# Antibody substitutions against a DUF3802 family protein

The target is a DUF3802 family protein: MTPAKISDACTEFLSLIEVLDDAYWEASTIPNKDTIYDVLSVFQQEAAELNKLSIQDHHYPYEMITEGIRQVSPKLHRLQASVSQVVERTQTQVRLRQLLKNVMLIIEQQANRWSSHE

The starting antibody Fv, numbered sequentially along each chain: VH: QVQLQQSGPRLVRPSQTLSLTCAISGDSISNRNVRWSWIRQSPSRGLEWLGRTLVAFGSLNDYAVSVKSRITVNPDTSRNQFTLQLNSVTPEDTALYYCARVPLIGITGIGRYFEYWGQGTLVTVSS VL: QSALTQPASVSGSPGQSITISCTGTSSDFGLRTPANWYQQHPDKAPKVLLYETSKRASGVSSRFSGSKSGNTASLTISGLQAEDQADYHCSSKQVLVPGVFGGGTKLTVL

This is the structural model for those sequences.
Amino acid sequence: MTPAKISDACTEFLSLIEVLDDAYWEASTIPNKDTIYDVLSVFQQEAAELNKLSIQDHHYPYEMITEGIRQVSPKLHRLQASVSQVVERTQTQVRLRQLLKNVMLIIEQQANRWSSHE
Amino acid sequence: QVQLQQSGPRLVRPSQTLSLTCAISGDSISNRNVRWSWIRQSPSRGLEWLGRTLVAFGSLNDYAVSVKSRITVNPDTSRNQFTLQLNSVTPEDTALYYCARVPLIGITGIGRYFEYWGQGTLVTVSS
Amino acid sequence: QSALTQPASVSGSPGQSITISCTGTSSDFGLRTPANWYQQHPDKAPKVLLYETSKRASGVSSRFSGSKSGNTASLTISGLQAEDQADYHCSSKQVLVPGVFGGGTKLTVL
Repeated sequence: MTPAKISDACTEFLSLIEVLDDAYWEASTIPNKDTIYDVLSVFQQEAAELNKLSIQDHHYPYEMITEGIRQVSPKLHRLQASVSQVVERTQTQVRLRQLLKNVMLIIEQQANRWSSHE
Repeated sequence: QVQLQQSGPRLVRPSQTLSLTCAISGDSISNRNVRWSWIRQSPSRGLEWLGRTLVAFGSLNDYAVSVKSRITVNPDTSRNQFTLQLNSVTPEDTALYYCARVPLIGITGIGRYFEYWGQGTLVTVSS
Repeated sequence: QSALTQPASVSGSPGQSITISCTGTSSDFGLRTPANWYQQHPDKAPKVLLYETSKRASGVSSRFSGSKSGNTASLTISGLQAEDQADYHCSSKQVLVPGVFGGGTKLTVL
């Protein structure tokens, strides 16, 4: 099975960052903003590291760079379960659910590859 | 310093395609830290965002709902420019058209605002 | 509707302070949605003054300041000068829309 390429991961992560930023600014309470930011900040850090890579490397397999991204899966599941409560606008909810699904595939595929015993 | 230079025809007939070009100097169309947008201005509608492109490891395009069925924004990496195509124009598309650079959130901490603007192109749609 | 509301015009005398308001709906802007402000002189492209509600763009005088309370953003110009006579546009990032603009405010310096 071919893992996600750097170009695919970058596309999904940038899209997720943008929608999480929308959700963050829309949120009406500090606890909801904090819940969103807890995920947003992890992907911002990973995207910053991806931005340092050469454009010529776009077809190589994506590999997790930051410690935050290696530990992000529980936060993704928690956010996915609470989208209706945390995200103000319905259109943002719909787009976020699809992006979370796409990103979870990439993240969990990577976690399985790095786990020696599960 | 970043500069955006616009070009294209100033008179377009109804039902035709409006086509404008924005040439970039001082930056690259492929800059992964920015997006490139088109905005128009008319007395009746004020400033109105139309669409954008980001050229990262591929092209990411977004368009305003009001024009989504008629608009295309194309980057041209070989010429360091991007174009606006708006199909099936009517007199209501008469406006002053601008291109603009938009910083991406994250690395620089710069917010989402239209940082640099082209000089503007007044396009009249009439018979 | 989702448009931002600005007064059509404001006026002031040299040396005074003036404030231009920009109001949206809560469904469009939320409590912490940032506002941006642009200055546009006649026959010129808009130029960014403020971003993220209160941050001044490079080269912008400290006479320009911004704030936001609830769904209303405010641009304040202190020490009004003749060259401040221009149109002022607010904008805010909306869900899936990078820029929604107010109708603009014409500032006259008397």

All structures and binding outcomes here are computed predictions, not measurements.

## 1. VH F57A

Problem: VH Phe57, in CDR-H2, rests against target Ile6, Ser7, Cys10, Ile55 and His58. Would you expect F57A to destabilise the complex?

Solution: Yes, the complex is predicted to be less stable, and the starting design stays. The variant cannot be placed reliably on the target, so its contacts are unknown. Losing the ring plausibly removes packing that this design depends on.

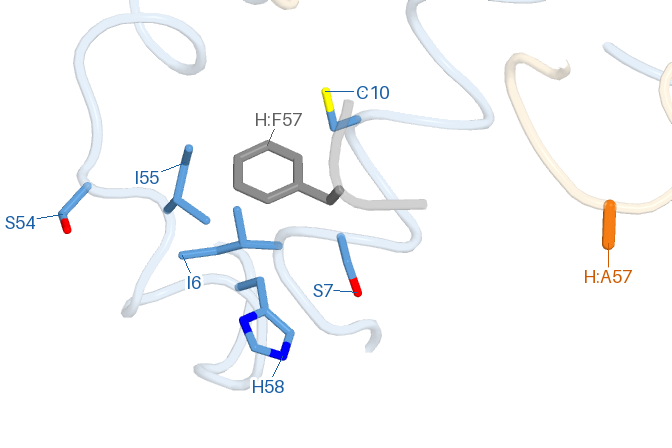
VH F57A laid onto the earlier pose, with the old side chain gray, the new one orange, and target residues including Ile6, Cys10 and His58 blue. These views use one predicted model apiece and draw its polar contacts as dashes; the description keeps to bonds found in a majority of the models.

## 2. VL Q94Y

Problem: VL Gln94, in CDR-L3, only grazes target Asp22. Is Q94Y neutral for binding?

Solution: Yes, it is predicted to be about neutral, and is not kept. Tyrosine also just brushes Asp22, suggesting that the ring finds little to grip.

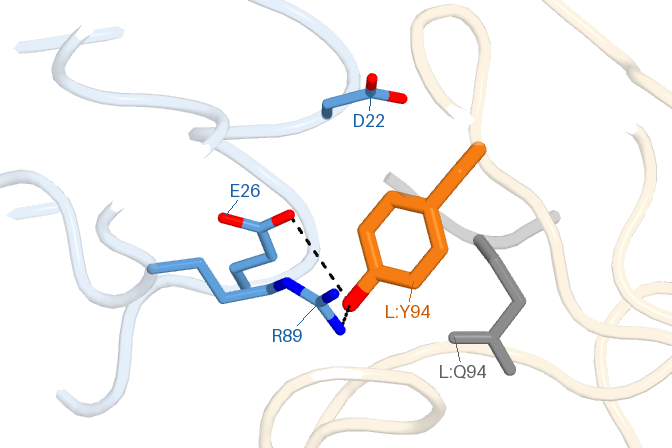
VL Q94Y with target Asp22, Glu26 and Arg89.

## 3. VH R35W

Problem: VH Arg35, in CDR-H1, forms a salt bridge with target Glu18. How does R35W compare with the best design so far?

Solution: It is predicted to outperform that design and is carried forward. Tryptophan hydrogen-bonds to Glu18, which also loses its salt bridge to VH Arg52. VH Leu60 now meets target Leu14, and VL Glu52 meets target Trp25. The indole may help by offering a broad packing surface while still supplying a donor to the carboxylate.

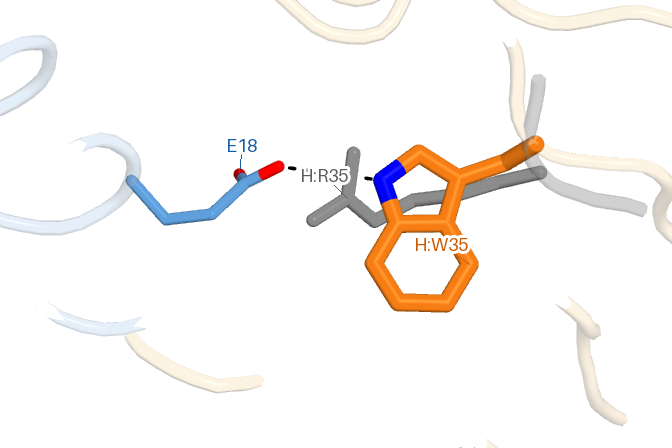
VH R35W with target Glu18.

## 4. VH F57M

Problem: VH Phe57 now contacts target Ile6, Ser7, Cys10, Leu50, Leu53, Ile55 and His58. What is the effect of F57M on binding?

Solution: Negative, and strongly so in the prediction, so phenylalanine stays. No dependable binding arrangement emerges. Methionine is hydrophobic too, but its flexible chain may be a poor substitute for a rigid ring here.

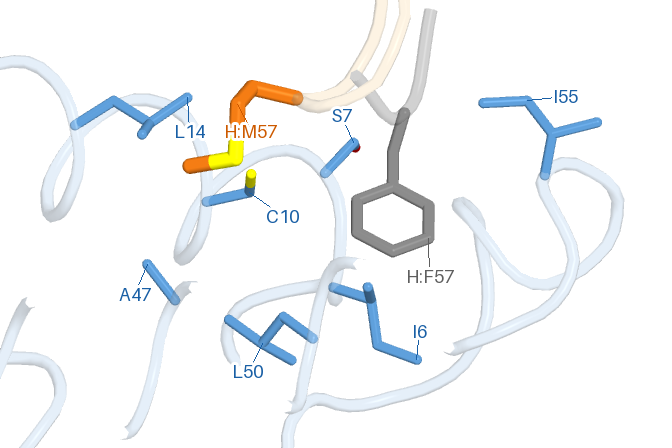
VH F57M laid onto the earlier pose, with target Ile6, Cys10, Leu50 and Ile55.

## 5. VH R112N

Problem: VH Arg112, in CDR-H3, makes salt bridges with target Glu18 and Asp21. Does R112N make the binder less sticky?

Solution: Yes, it is predicted to be far less sticky, and is dropped. The variant's position on the target is uncertain. Short, uncharged asparagine presumably cannot replace arginine's pairing with this acidic patch.

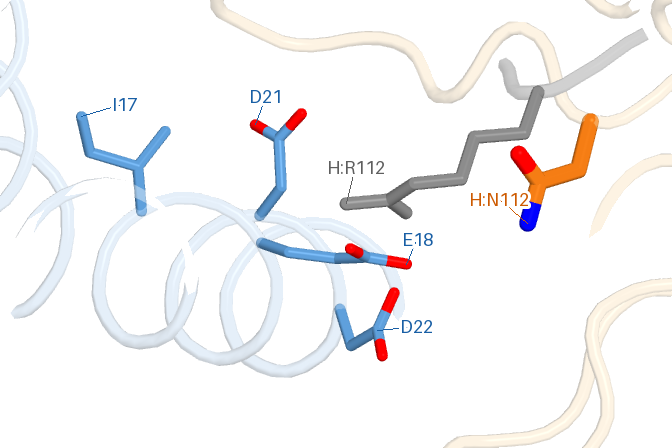
VH R112N with target Ile17, Glu18, Asp21 and Asp22.

## 6. VH R32F

Problem: VH Arg32, in CDR-H1, hydrogen-bonds to the backbone of target Leu50, Asn51 and Leu53, and also bonds to and leans on Asn51 itself. Would you expect R32F to destabilise the complex?

Solution: No, the predicted complex is greatly stabilised, and R32F joins R35W. The ring lies against target Cys10, Leu14, Ala47 and Asn51. Target Glu18 regains its salt bridge with VH Arg52 and gains packing from VH Trp35 and Leu104. Covering a largely nonpolar surface probably outweighs the lost hydrogen bonds, for which water can compete.

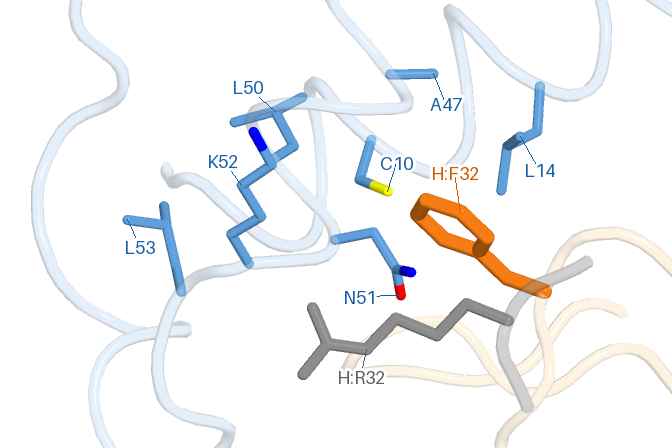
VH R32F with target Cys10, Leu14, Ala47 and Asn51.

## 7. VH W35Y

Problem: VH Trp35 both hydrogen-bonds to target Glu18 and presses against it. Is W35Y neutral for binding?

Solution: No, it is predicted to be highly detrimental, so tryptophan stays. Tyrosine keeps the hydrogen bond but loses the packing. VH Leu104 also loses contact with Glu18, and VH Ile105 with target Ile17 and Asp21. Since arginine and tyrosine can both bond to Glu18, tryptophan's advantage probably lies in its shape.

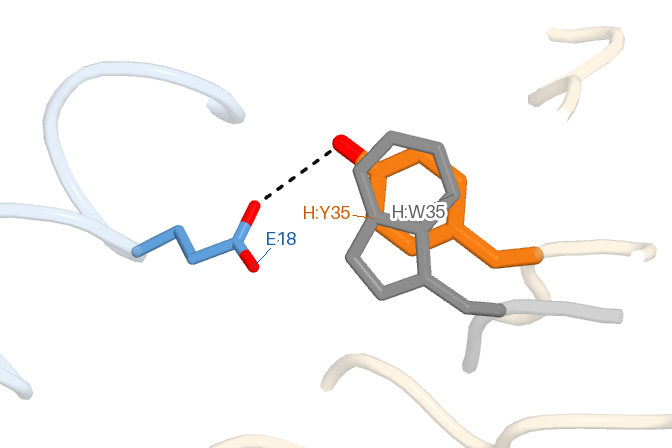
VH W35Y with target Glu18.

## 8. VH L104R

Problem: VH Leu104, in CDR-H3, sits against target Glu18. How does L104R compare with the best design so far?

Solution: It is predicted to underperform by a wide margin and is discarded. Arginine only skims target Leu14, Glu18 and Gln44, forming no salt bridge. Some neighbouring packing is lost, including VH Ile105 against target Ile17, although other contacts appear. The likely cost is trading a snug fit for a poorly paired charge.

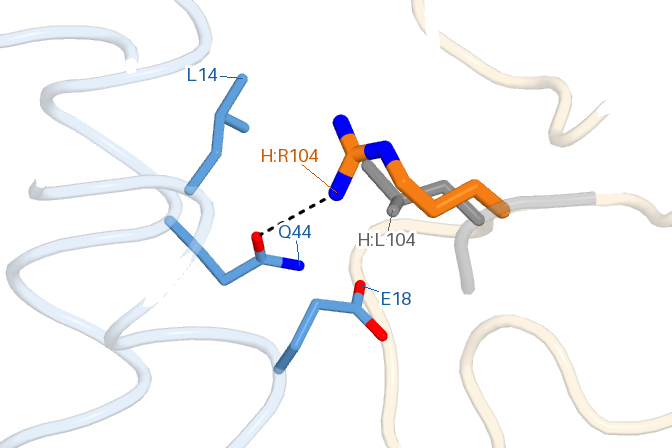
VH L104R with target Leu14, Glu18 and Gln44, the old binder laid onto the new pose.

## 9. VH A56V

Problem: VH Ala56, in CDR-H2, makes faint contact with target Cys10 and Leu14. What is the effect of A56V on binding?

Solution: Negative, as modelled, so alanine remains. Valine packs against both residues, but VH Phe32 leaves Cys10 and picks up target Ala48, and VL Lys93 loses a salt bridge to target Glu18. Crowding by the branched side chain is possible, though the contacts do not clearly explain the result.

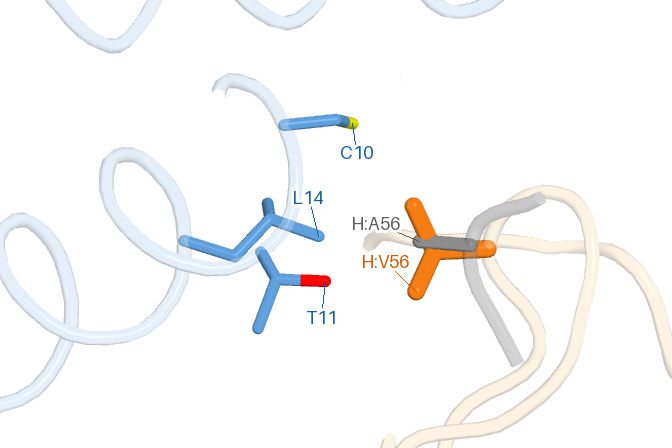
VH A56V with target Cys10, Thr11 and Leu14.

## 10. VH F57E

Problem: VH Phe57 lies among target Ile6, Ser7, Cys10, Leu50, Ile55 and His58. Does F57E make the binder less sticky?

Solution: Yes, predicted binding is much weaker, and the variant is dropped. The binder shifts, with glutamate forming a salt bridge to target Lys5, hydrogen-bonding to Ser7 and touching His59. VH Ile105 loses its hold on target Ile17, Asp21 and Gln44. A charge probably suits the original, mostly nonpolar site poorly and finds partners at the expense of the wider interface.

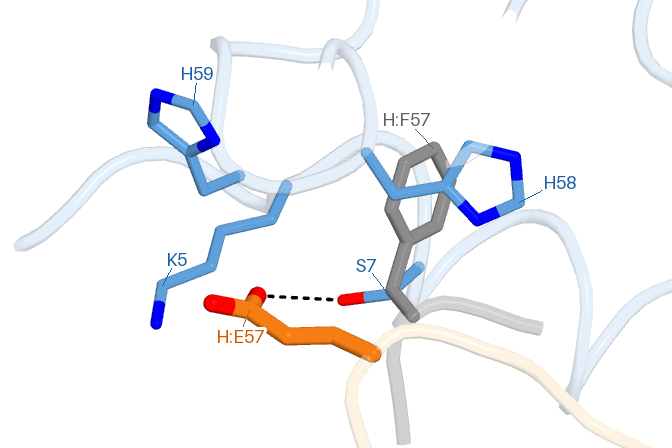
VH F57E with target Lys5, Ser7, His58 and His59, the old binder laid onto the new pose.

## 11. VL L96V

Problem: VL Leu96, in CDR-L3, scarcely reaches target Arg95. Would you expect L96V to destabilise the complex?

Solution: No, predicted stability stays about the same, and leucine is retained. Valine's contact with Arg95 is equally marginal, so probably neither side chain contributes much.

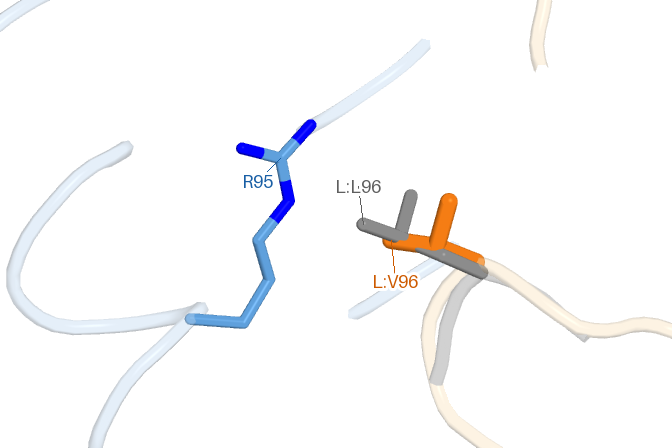
VL L96V with target Arg95.

## 12. VH F57A

Problem: With VH R32F/R35W in place, VH Phe57 touches target Ile6, Ser7, Cys10, Leu50, Ile55 and His58. Is F57A neutral for binding?

Solution: No, it is predicted to be beneficial, and is carried forward. Alanine nestles against Cys10 and His58, while its backbone hydrogen-bonds to target Asn51 and His58. VH Phe32 trades target Cys10 and Leu14 for Ala48.

The same substitution hurts the starting design. Perhaps the binder is now anchored well enough to spare the ring, and a small side chain lets the backbone approach. These variants do not show whether that takes VH Phe32, Trp35 or both.

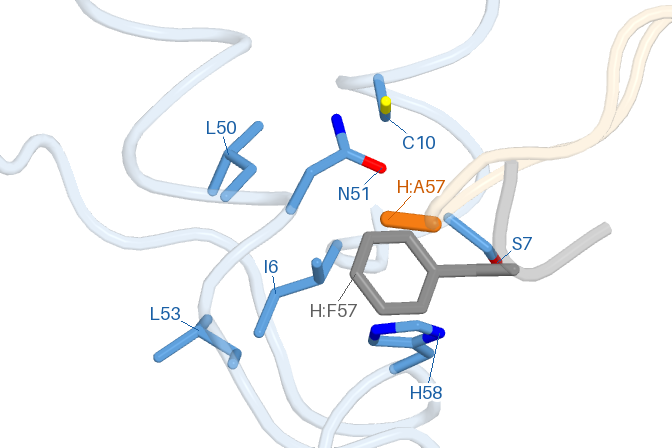
VH F57A with target Cys10, Asn51 and His58.

## 13. VL E52Q

Problem: VL Glu52, in CDR-L2, leans on target Trp25. How does E52Q compare with the best design so far?

Solution: It is predicted to roughly match that design and is not adopted. Glutamine meets Trp25 too, suggesting that this contact does not need a charge.

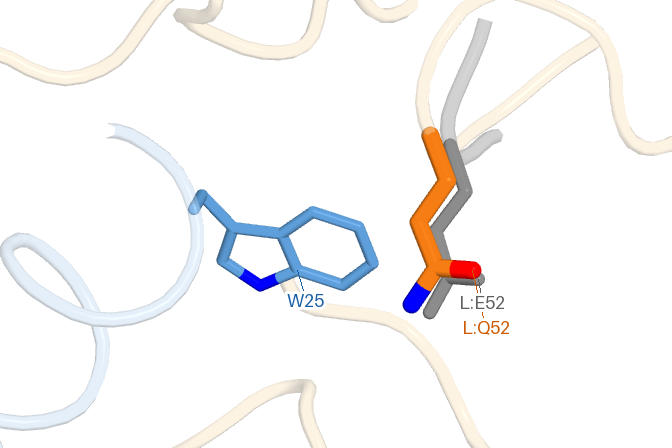
VL E52Q with target Trp25.

## 14. VL L31D

Problem: VL Leu31, in CDR-L1, hydrogen-bonds through its backbone to target Glu88. What is the effect of L31D on binding?

Solution: Neutral, as modelled, so leucine stays. Aspartate preserves the backbone bond, which probably explains why the side-chain swap matters little.

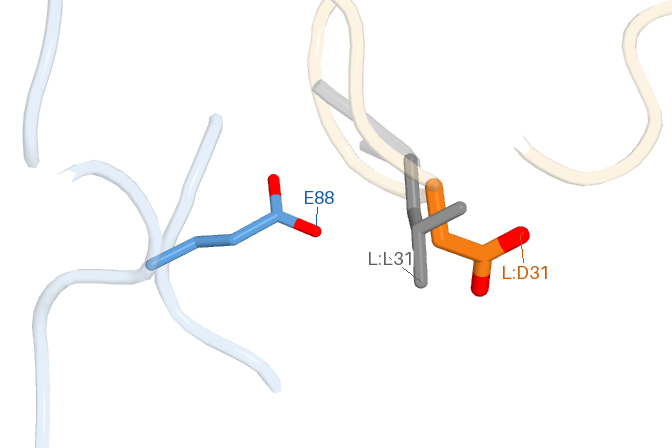
VL L31D with target Glu88.

## What the predictions favor

The best design overall carries VH R32F/R35W/F57A and is predicted to bind far better than the start: VH: QVQLQQSGPRLVRPSQTLSLTCAISGDSISNFNVWWSWIRQSPSRGLEWLGRTLVAAGSLNDYAVSVKSRITVNPDTSRNQFTLQLNSVTPEDTALYYCARVPLIGITGIGRYFEYWGQGTLVTVSS VL: QSALTQPASVSGSPGQSITISCTGTSSDFGLRTPANWYQQHPDKAPKVLLYETSKRASGVSSRFSGSKSGNTASLTISGLQAEDQADYHCSSKQVLVPGVFGGGTKLTVL

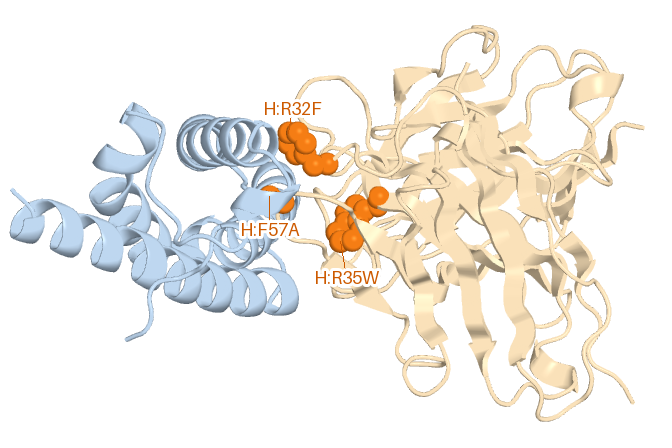
The final complex, with the target pale blue, the binder pale orange and side chains that differ from the start as orange spheres.

At the target's acidic stretch of Glu18, Asp21 and Asp22, the predictions favor positive charge combined with close packing. VH Arg52, VH Arg112 and VL Lys93 supply salt bridges, while VH Trp35 and Leu104 fit against Glu18. Nearby, hydrophobic VH Ile105 covers target Ile17, and VH Ile107 covers target Tyr24, Trp25 and Tyr37.

Around target Cys10, Ala48, Asn51 and His58, they favor an aromatic ring at VH 32 and a small residue at VH 56. Alanine is preferred at VH 57 with VH Phe32 and Trp35 present, whereas the starting design does better with phenylalanine.

They disfavor glutamate at VH 57, methionine there in the setting tested, tyrosine at VH 35, valine at VH 56, arginine at VH 104 and asparagine at VH 112. The substitutions tried at VL 31, 52, 94 and 96 make little predicted difference.